User: The target is an archease domain-containing protein from Saccharopolyspora rectivirgula: MSEGFRLLPHTADVRFEAWGPTREACLAQAVRAFTATFAEVSGAHPDQRRSVVLDAEQDEQLLLAALDELVFLLDTEDAVPVDVSAERTDGGALLQLWTTSVRVLRSTGAAPKAVSLHGLQFSRENDEWRCSVTLDV

The starting nanobody is: QVQLQESGGGLVQAGGSLRLSCAASAAIFKNYAMGWYRQAPGKERAAAAAAAPDGSTIAADSVKGRFTISRDNAKNTVYLQMNSLKPEDTAVYYCAAIRPGPATLAYWGQGTQVTVSS

A model of the two together, with the target as the first chain:
């Protein structure tokens, strides 16, 4: 056979780790890492600020919800965070997300379609907060 | 810079009516349950009424029959019609967009004051 085609499985994933001295600092770094996996953020100007309250009983639920919201904003509005702050609340965390259009950023990788539950971790170890995240691209 | 924009609050005499409005982005309105919460002086914020994207609604017992929530999908706006107002309805009313998931995720408006005089 001198011609044909084959389908290849789509298995590429992107992973990151983030850390900080508080849960909220680590969560903020995870938000920064999200955009950094596929776009250059240096010098970007935000065009919108969004305030979101996360309430959860477990820390991994807060992380997953924050990152799922970033995927949602990218999918529905072409919006990505270029700056973030996070603060503790009684029920979880308050995020401020400064977003811009992904279309004005230089692409450096494949945009994520989902957050994987496989290997998702968010915990305090030795006076430091750490998370591990896998993104399906 | 505001994802949710409330309007319609004010001062009204007992027995009167007010209609609150809350506009949201199309993405939020389409995918989130929209609701009204209120916080009276010295009290915790409490749900008053909510409408899911599928059109189902709920209301707190304290306002059932007096408050009606509705959605205008063309304007991405939710309304709270408040009838037979009582002084105990005096509160700051907040529009909220809520999505359950791994955590409860909420966007909140700035609030609008409703004051019911006797």
């Amino acid at each position: 056979m001198s011609e044909g085609f084959r389908l290849l499985p789509h298995t590429a994933d992107v992973r990151f780790e983030a850390w900080g001295p508080t849960r909220e600092a680590c969560l903020a770094q995870a938000v920064r890492a999200f955009t950094a996996t596929f776009a250059e953020v240096s010098g970007a100007h935000p065009d919108q600020r969004r305030s979101v309250v996360l309430d959860a009983e477990q820390d991994e639920q807060l992380l997953l919800a924050a990152l799922d919201e970033l995927v949602f904003l990218l999918d529905t509005e072409d919006a990505v965070p270029v700056d973030v702050s996070a603060e503790r609340t009684d029920g979880g965390a308050l995020l401020q997300l400064w977003t811009t259009s992904v279309r004005v950023l230089r692409s450096t990788g494949a945009a994520p379609k989902a957050v994987s539950l496989h290997g998702l971790q968010f915990s305090r170890e030795n006076d430091e907060w750490r998370c591990s995240v896998t993104l399906d691209v | 810079q505001v994802q949710l924009q409330e309007s319609g609050g004010g001062l009204v005499q007992a027995g009167g009516s007010l209609r609150l409005s809350c506009a949201a982005s199309a993405a939020i309105f389409k995918n989130y349950a929209m609701g009204w919460y209120r916080q009276a002086p010295g009290k915790e914020r409490a749900a008053a009424a909510a409408a899911a994207p599928d059109g189902s609604t709920i209301a707190a017992d304290s306002v059932k029959g007096r408050f009606t929530i509705s959605r205008d999908n063309a304007k991405n706006t939710v309304y709270l019609q408040m009838n037979s107002l009582k002084p105990e309805d005096t509160a700051v009313y907040y529009c909220a967009a809520i999505r359950p998931g791994p955590a409860t995720l909420a966007y909140w408006g700035q609030g609008t004051q409703v004051t019911v005089s006797s």

Where do they meet?

Expert: The site spans a target strand, Q48 to D55, and a helix carrying acidic D68 and E69 near hydrophobic F72. The binder's CDR3 runs along the strand and reaches the helix, which CDR1 also touches. Numbering is sequential along each chain, not by an antibody scheme. All structures here are modeled, so every effect on binding is a prediction, not a measurement.

User: What does A27R+Y107K do to the binder?

Expert: It is expected to reduce affinity relative to the starting design, our reference. There, CDR1's A27 rests against target E77, while CDR3's Y107 lies on target S51 and V52 and hydrogen-bonds to E69. The candidate cannot be placed reliably, and neither mutation can be blamed alone.

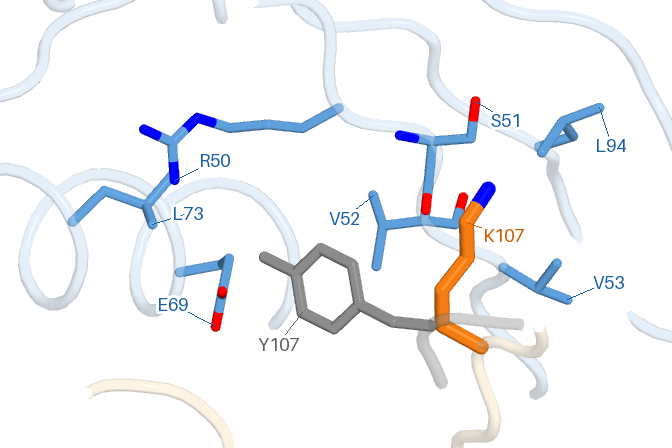
Y107K is overlaid on the earlier pose near target S51, V52 and E69, with the old side chain gray, the new one orange and target residues blue. Each close-up shows one of several predicted models, with close polar atoms joined by dashes; the discussion ignores those that don't recur across predictions.

User: And Y107F alone?

Expert: Y107F is expected to reduce affinity sharply. Phenylalanine keeps the ring but lacks the hydroxyl that bonds to target E69. No dependable pose emerges, so the importance of that bond is an inference.

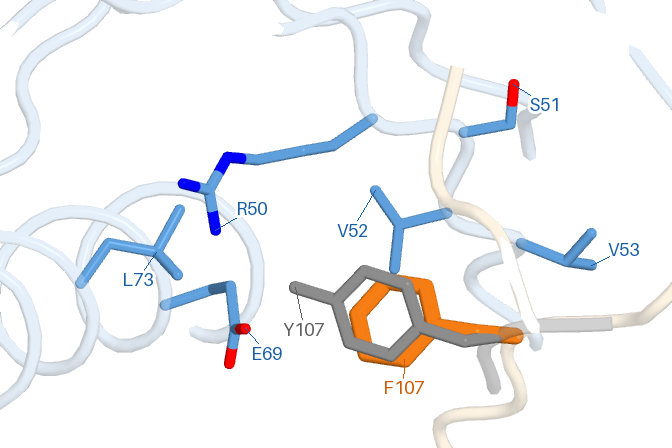
Y107F is overlaid on the earlier pose beside target V52 and E69.

User: What about T104A in CDR3?

Expert: A large reduction in affinity is expected. Binder T104 makes a backbone hydrogen bond with target D55, which alanine could also make. The candidate's placement is uncertain, and the contacts don't explain the loss.

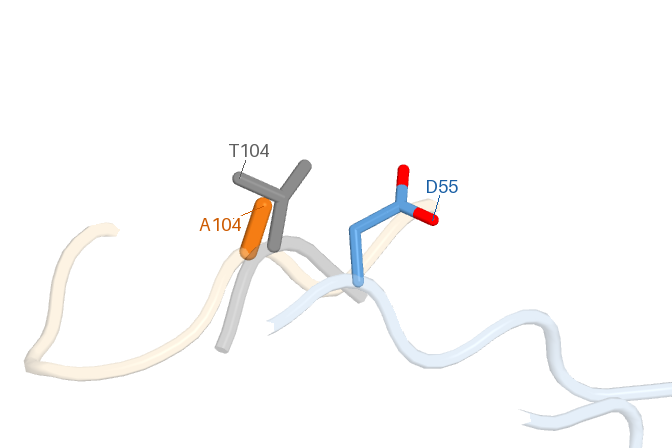
T104A is shown with target D55.

User: How does R99E fare?

Expert: This CDR3 mutation is expected to reduce affinity greatly. Binder R99 forms a salt bridge with target E69. The candidate has no trustworthy pose, but glutamate would plausibly be repelled by the acidic helix.

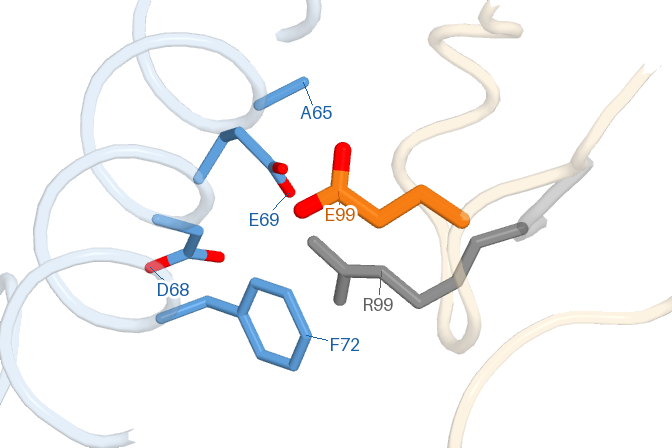
R99E is overlaid on the earlier pose near target D68, E69 and F72.

User: What happens with A106Y?

Expert: A106Y is expected to enhance affinity, and this candidate becomes the reference. The CDR3 position keeps its backbone hydrogen bond to target V53, and the new ring lies across target V53 and D55. That added surface probably outweighs the contacts lost between binder A27 and target E77, and between binder P102 and target L64 and A65.

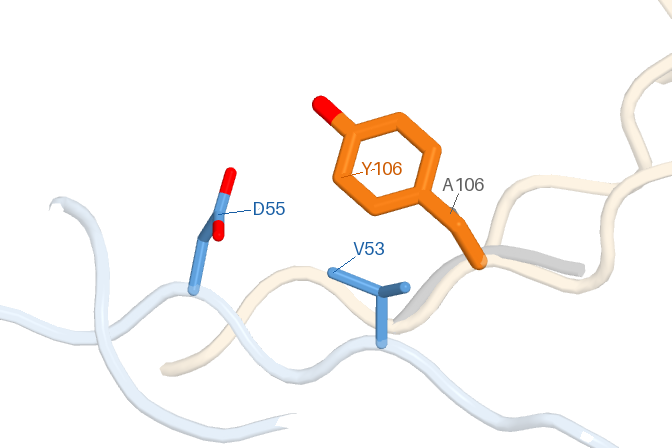
A106Y is shown with target V53 and D55.

User: What about adding A27S+L105F?

Expert: Together they are expected to reduce affinity markedly. In the reference, binder A27 touches target T76, and CDR3's L105 sits among target V52, L54 and E69. A rigid ring may fit poorly between strand and helix, but no reliable pose confirms this, and A27S could contribute.

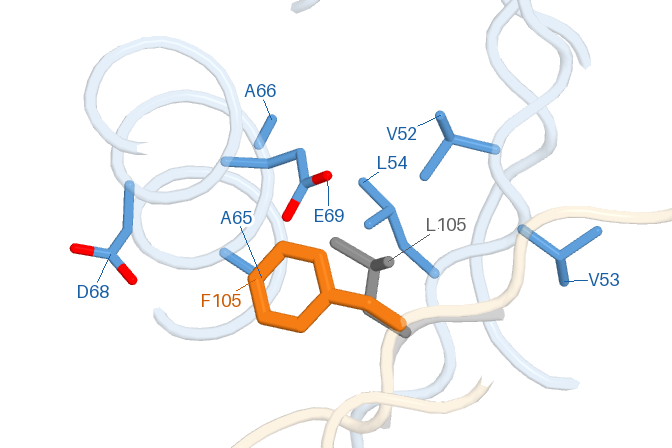
L105F is shown among target V52, L54, A65 and E69.

User: And Y107R?

Expert: Expect a steep reduction in affinity. Binder Y107 contacts target V52 and hydrogen-bonds to E69, whereas the arginine candidate has no clear placement. A positive charge apparently cannot substitute for a ring bearing a hydroxyl.

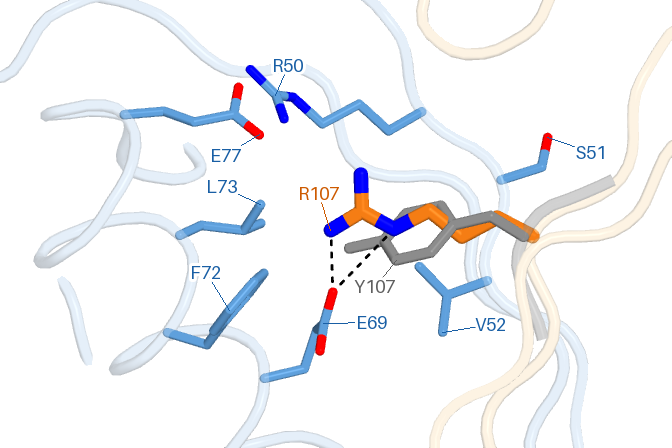
Y107R is shown near target V52, E69 and L73.

User: How does N31S+Y106F compare?

Expert: It is expected to leave affinity about the same, so the reference stays. In CDR1, S31 touches target F72 as N31 does. Binder F106 preserves the backbone bond to target V53 and the packing against V53 and D55, suggesting that this hydroxyl is dispensable.

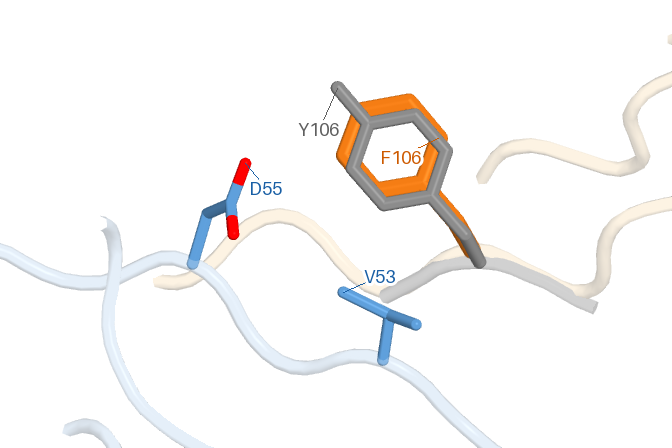
Y106F is shown beside target V53 and D55.

User: What does Y32E+Y106I do?

Expert: The pair is expected to reduce affinity severely. It removes CDR1's Y32, which hydrogen-bonds to target E69 and leans on F72, along with the binder ring covering target V53 and D55. Charge repulsion and lost packing are both plausible, but the pose is unresolved and the effects cannot be separated.

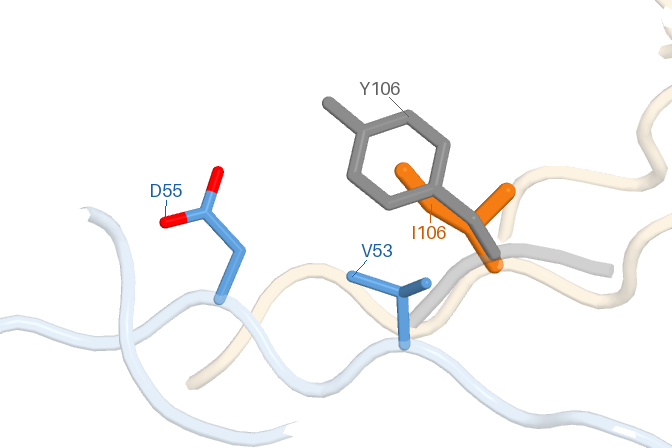
Y106I is shown with target V53 and D55.

User: What about A103G in CDR3?

Expert: A103G is expected to enhance affinity and joins A106Y in the reference. Alanine rests on target A56 and Q61, while glycine only grazes them, D55 and A65. Meanwhile, binder R99 gains a hydrogen bond to the backbone of target A65. Glycine's flexibility may let the loop settle more favorably.

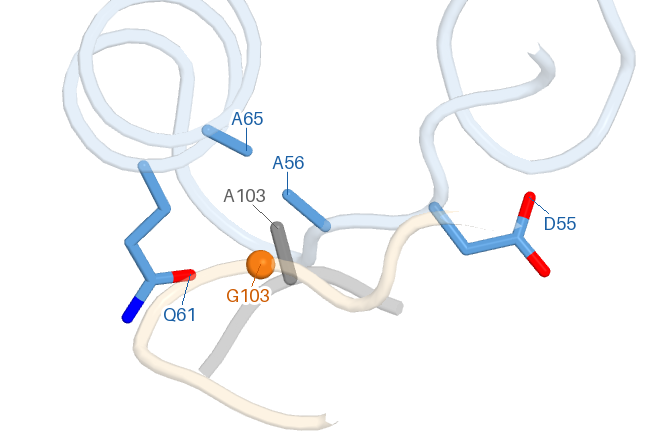
A103G is shown near target D55, A56, Q61 and A65.

User: And Y106L?

Expert: This mutation is expected to reduce affinity substantially. The ring on target V53 and D55 is gone, and no convincing pose remains. A flat side chain may suit this surface better than a branched one. Ring loss alone seems insufficient, since the starting alanine supports a defined pose.

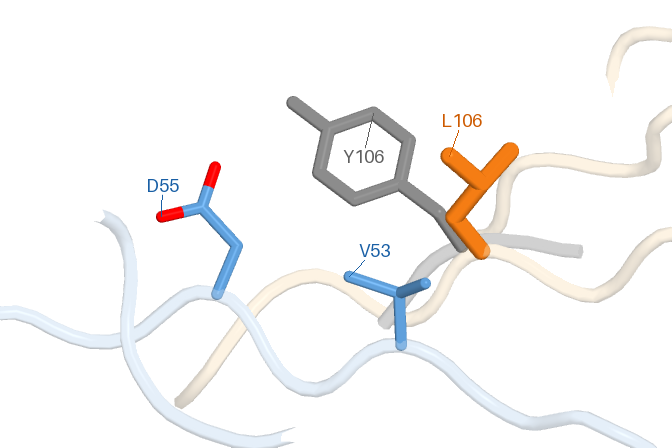
Y106L is shown beside target V53 and D55.

User: How does N31Y+T104M fare?

Expert: Reduced affinity is expected. Binder Y31 keeps the contact with target F72 and adds T76, while binder M104 retains the backbone bond to target D55. These contacts don't account for the decline.

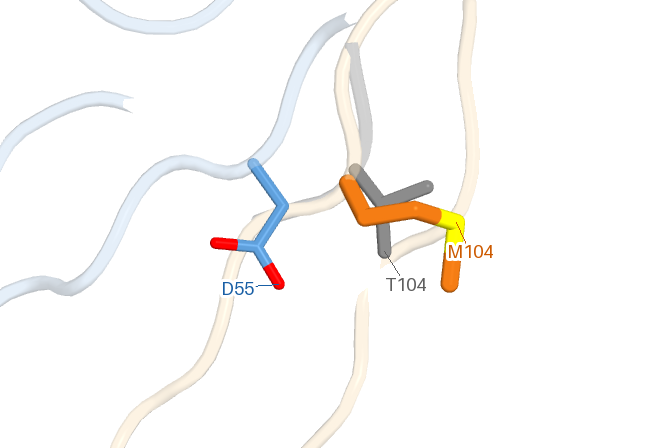
T104M is shown with target D55.

User: What about T104M+L105R?

Expert: This pair is expected to enhance affinity, and both mutations enter the reference. Binder M104 keeps the backbone bond to target D55. Binder R105 preserves leucine's packing against target V52, L54 and E69, adds contact with A65 and a hydrogen bond to its backbone, and forms salt bridges with D68 and E69.

Binder R99 trades its bond to target A65 for a salt bridge with D68 and contact with F72. Binder N31 reaches target T76, while binder P102 leaves target Q61. Arginine's hydrocarbon stem and charged tip plausibly suit a hydrophobic patch edged with acids, though no candidate isolates L105R.

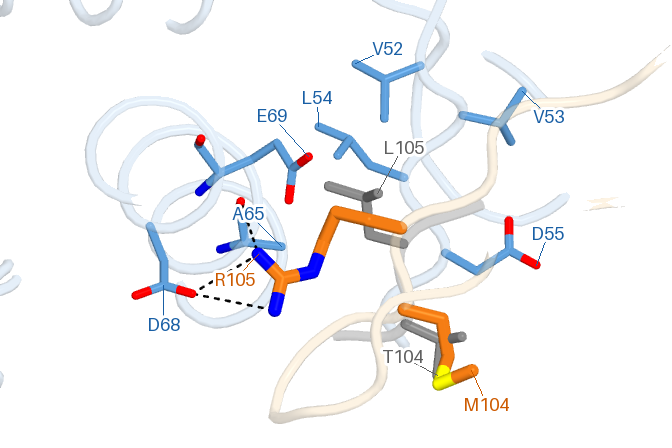
T104M+L105R is shown with target V52, L54, D55, A65, D68 and E69.

User: What does Y32F do?

Expert: Y32F is expected to reduce affinity. The ring still meets target F72, but the hydrogen bond to target E69 disappears, which is the likely cost. Binder A27 and N31 also lose their respective contacts with target E77 and T76.

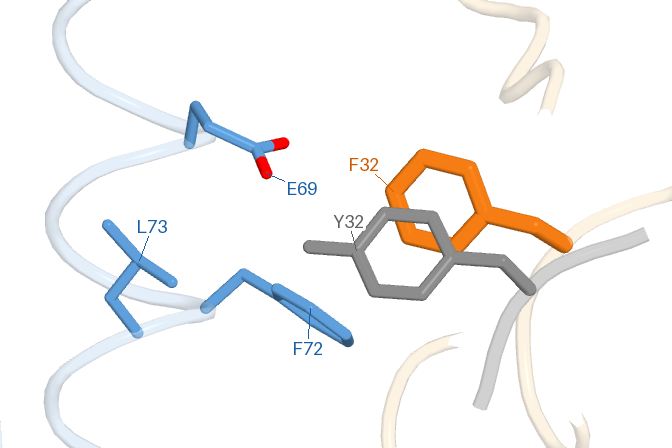
Y32F is shown near target E69, F72 and L73.

User: And N31F+M104R?

Expert: The combination is expected to reduce affinity strongly. Binder R104 keeps the backbone bond and adds a salt bridge to target D55. However, binder F31 touches target F72 without T76, and binder R99 loses its salt bridge to target E69. Those helix contacts may matter more than the new bridge, though either mutation could be responsible.

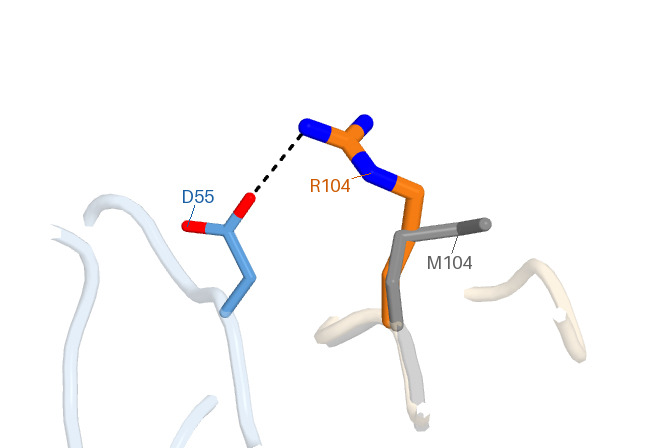
M104R is shown with target D55.

User: How does R99Y compare?

Expert: It is expected to reduce affinity by a wide margin. Binder R99 pairs with target D68 and E69 and touches F72, whereas tyrosine finds no lasting contact. Binder R105 also loses target V52 and its bond to A65. New packing of binder P102 on target Q61 and binder R105 on target D68 apparently cannot compensate.

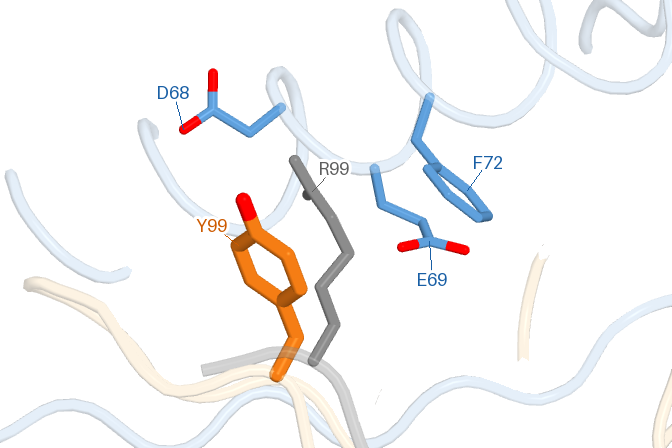
R99Y is shown near target D68, E69 and F72.

User: What does Y107F do in this reference?

Expert: Here too, it is expected to reduce affinity sharply. Tyrosine lies against target S51 and V52 and bonds to E69, while the candidate lacks a reliable pose. The same result in two backgrounds strengthens the case for the hydroxyl.

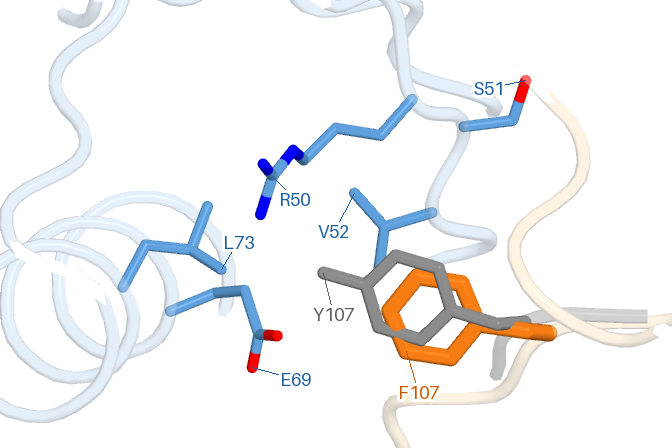
Y107F is shown beside target S51, V52 and E69.

User: Which design comes out best overall?

Expert: The design with A103G+T104M+L105R+A106Y is expected to enhance affinity greatly over the start, and its interface is modeled with confidence.

Its sequence is: QVQLQESGGGLVQAGGSLRLSCAASAAIFKNYAMGWYRQAPGKERAAAAAAAPDGSTIAADSVKGRFTISRDNAKNTVYLQMNSLKPEDTAVYYCAAIRPGPGMRYYWGQGTQVTVSS

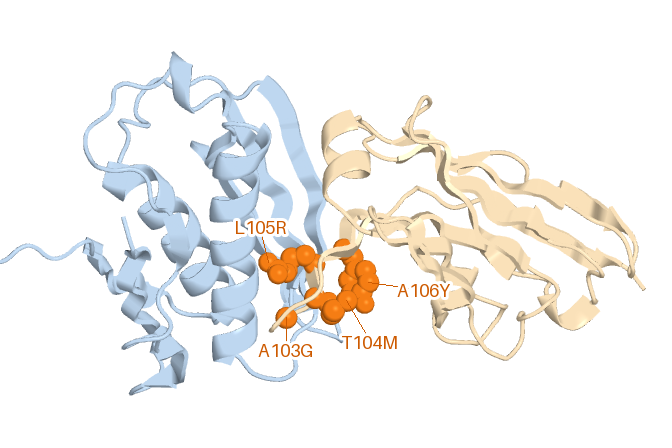
The whole final complex shows the target in pale blue and the binder in pale orange, with side chains that differ from the start as orange spheres.

User: What does this target want from a binder?

Expert: At the helix, the predictions favor positive charge and hydrogen-bond donors: arginines at binder 99 and 105 for target D68 and E69, and tyrosines at binder 32 and 107 whose hydroxyls reach target E69. Along the strand, they favor backbone pairing from binder 104 and 106 to target D55 and V53, with an aromatic ring at 106 and glycine at 103. Methionine at binder 104 is favored in combination with R105, but untested alone.

The predictions argue against replacing binder R99 or Y107, removing the hydroxyl of Y32, or placing leucine at 106 or alanine at 104. Both candidates with an aromatic residue at binder 31 also fare worse, though each carries a second mutation. Above all, the predictions favor keeping the network around target E69 intact.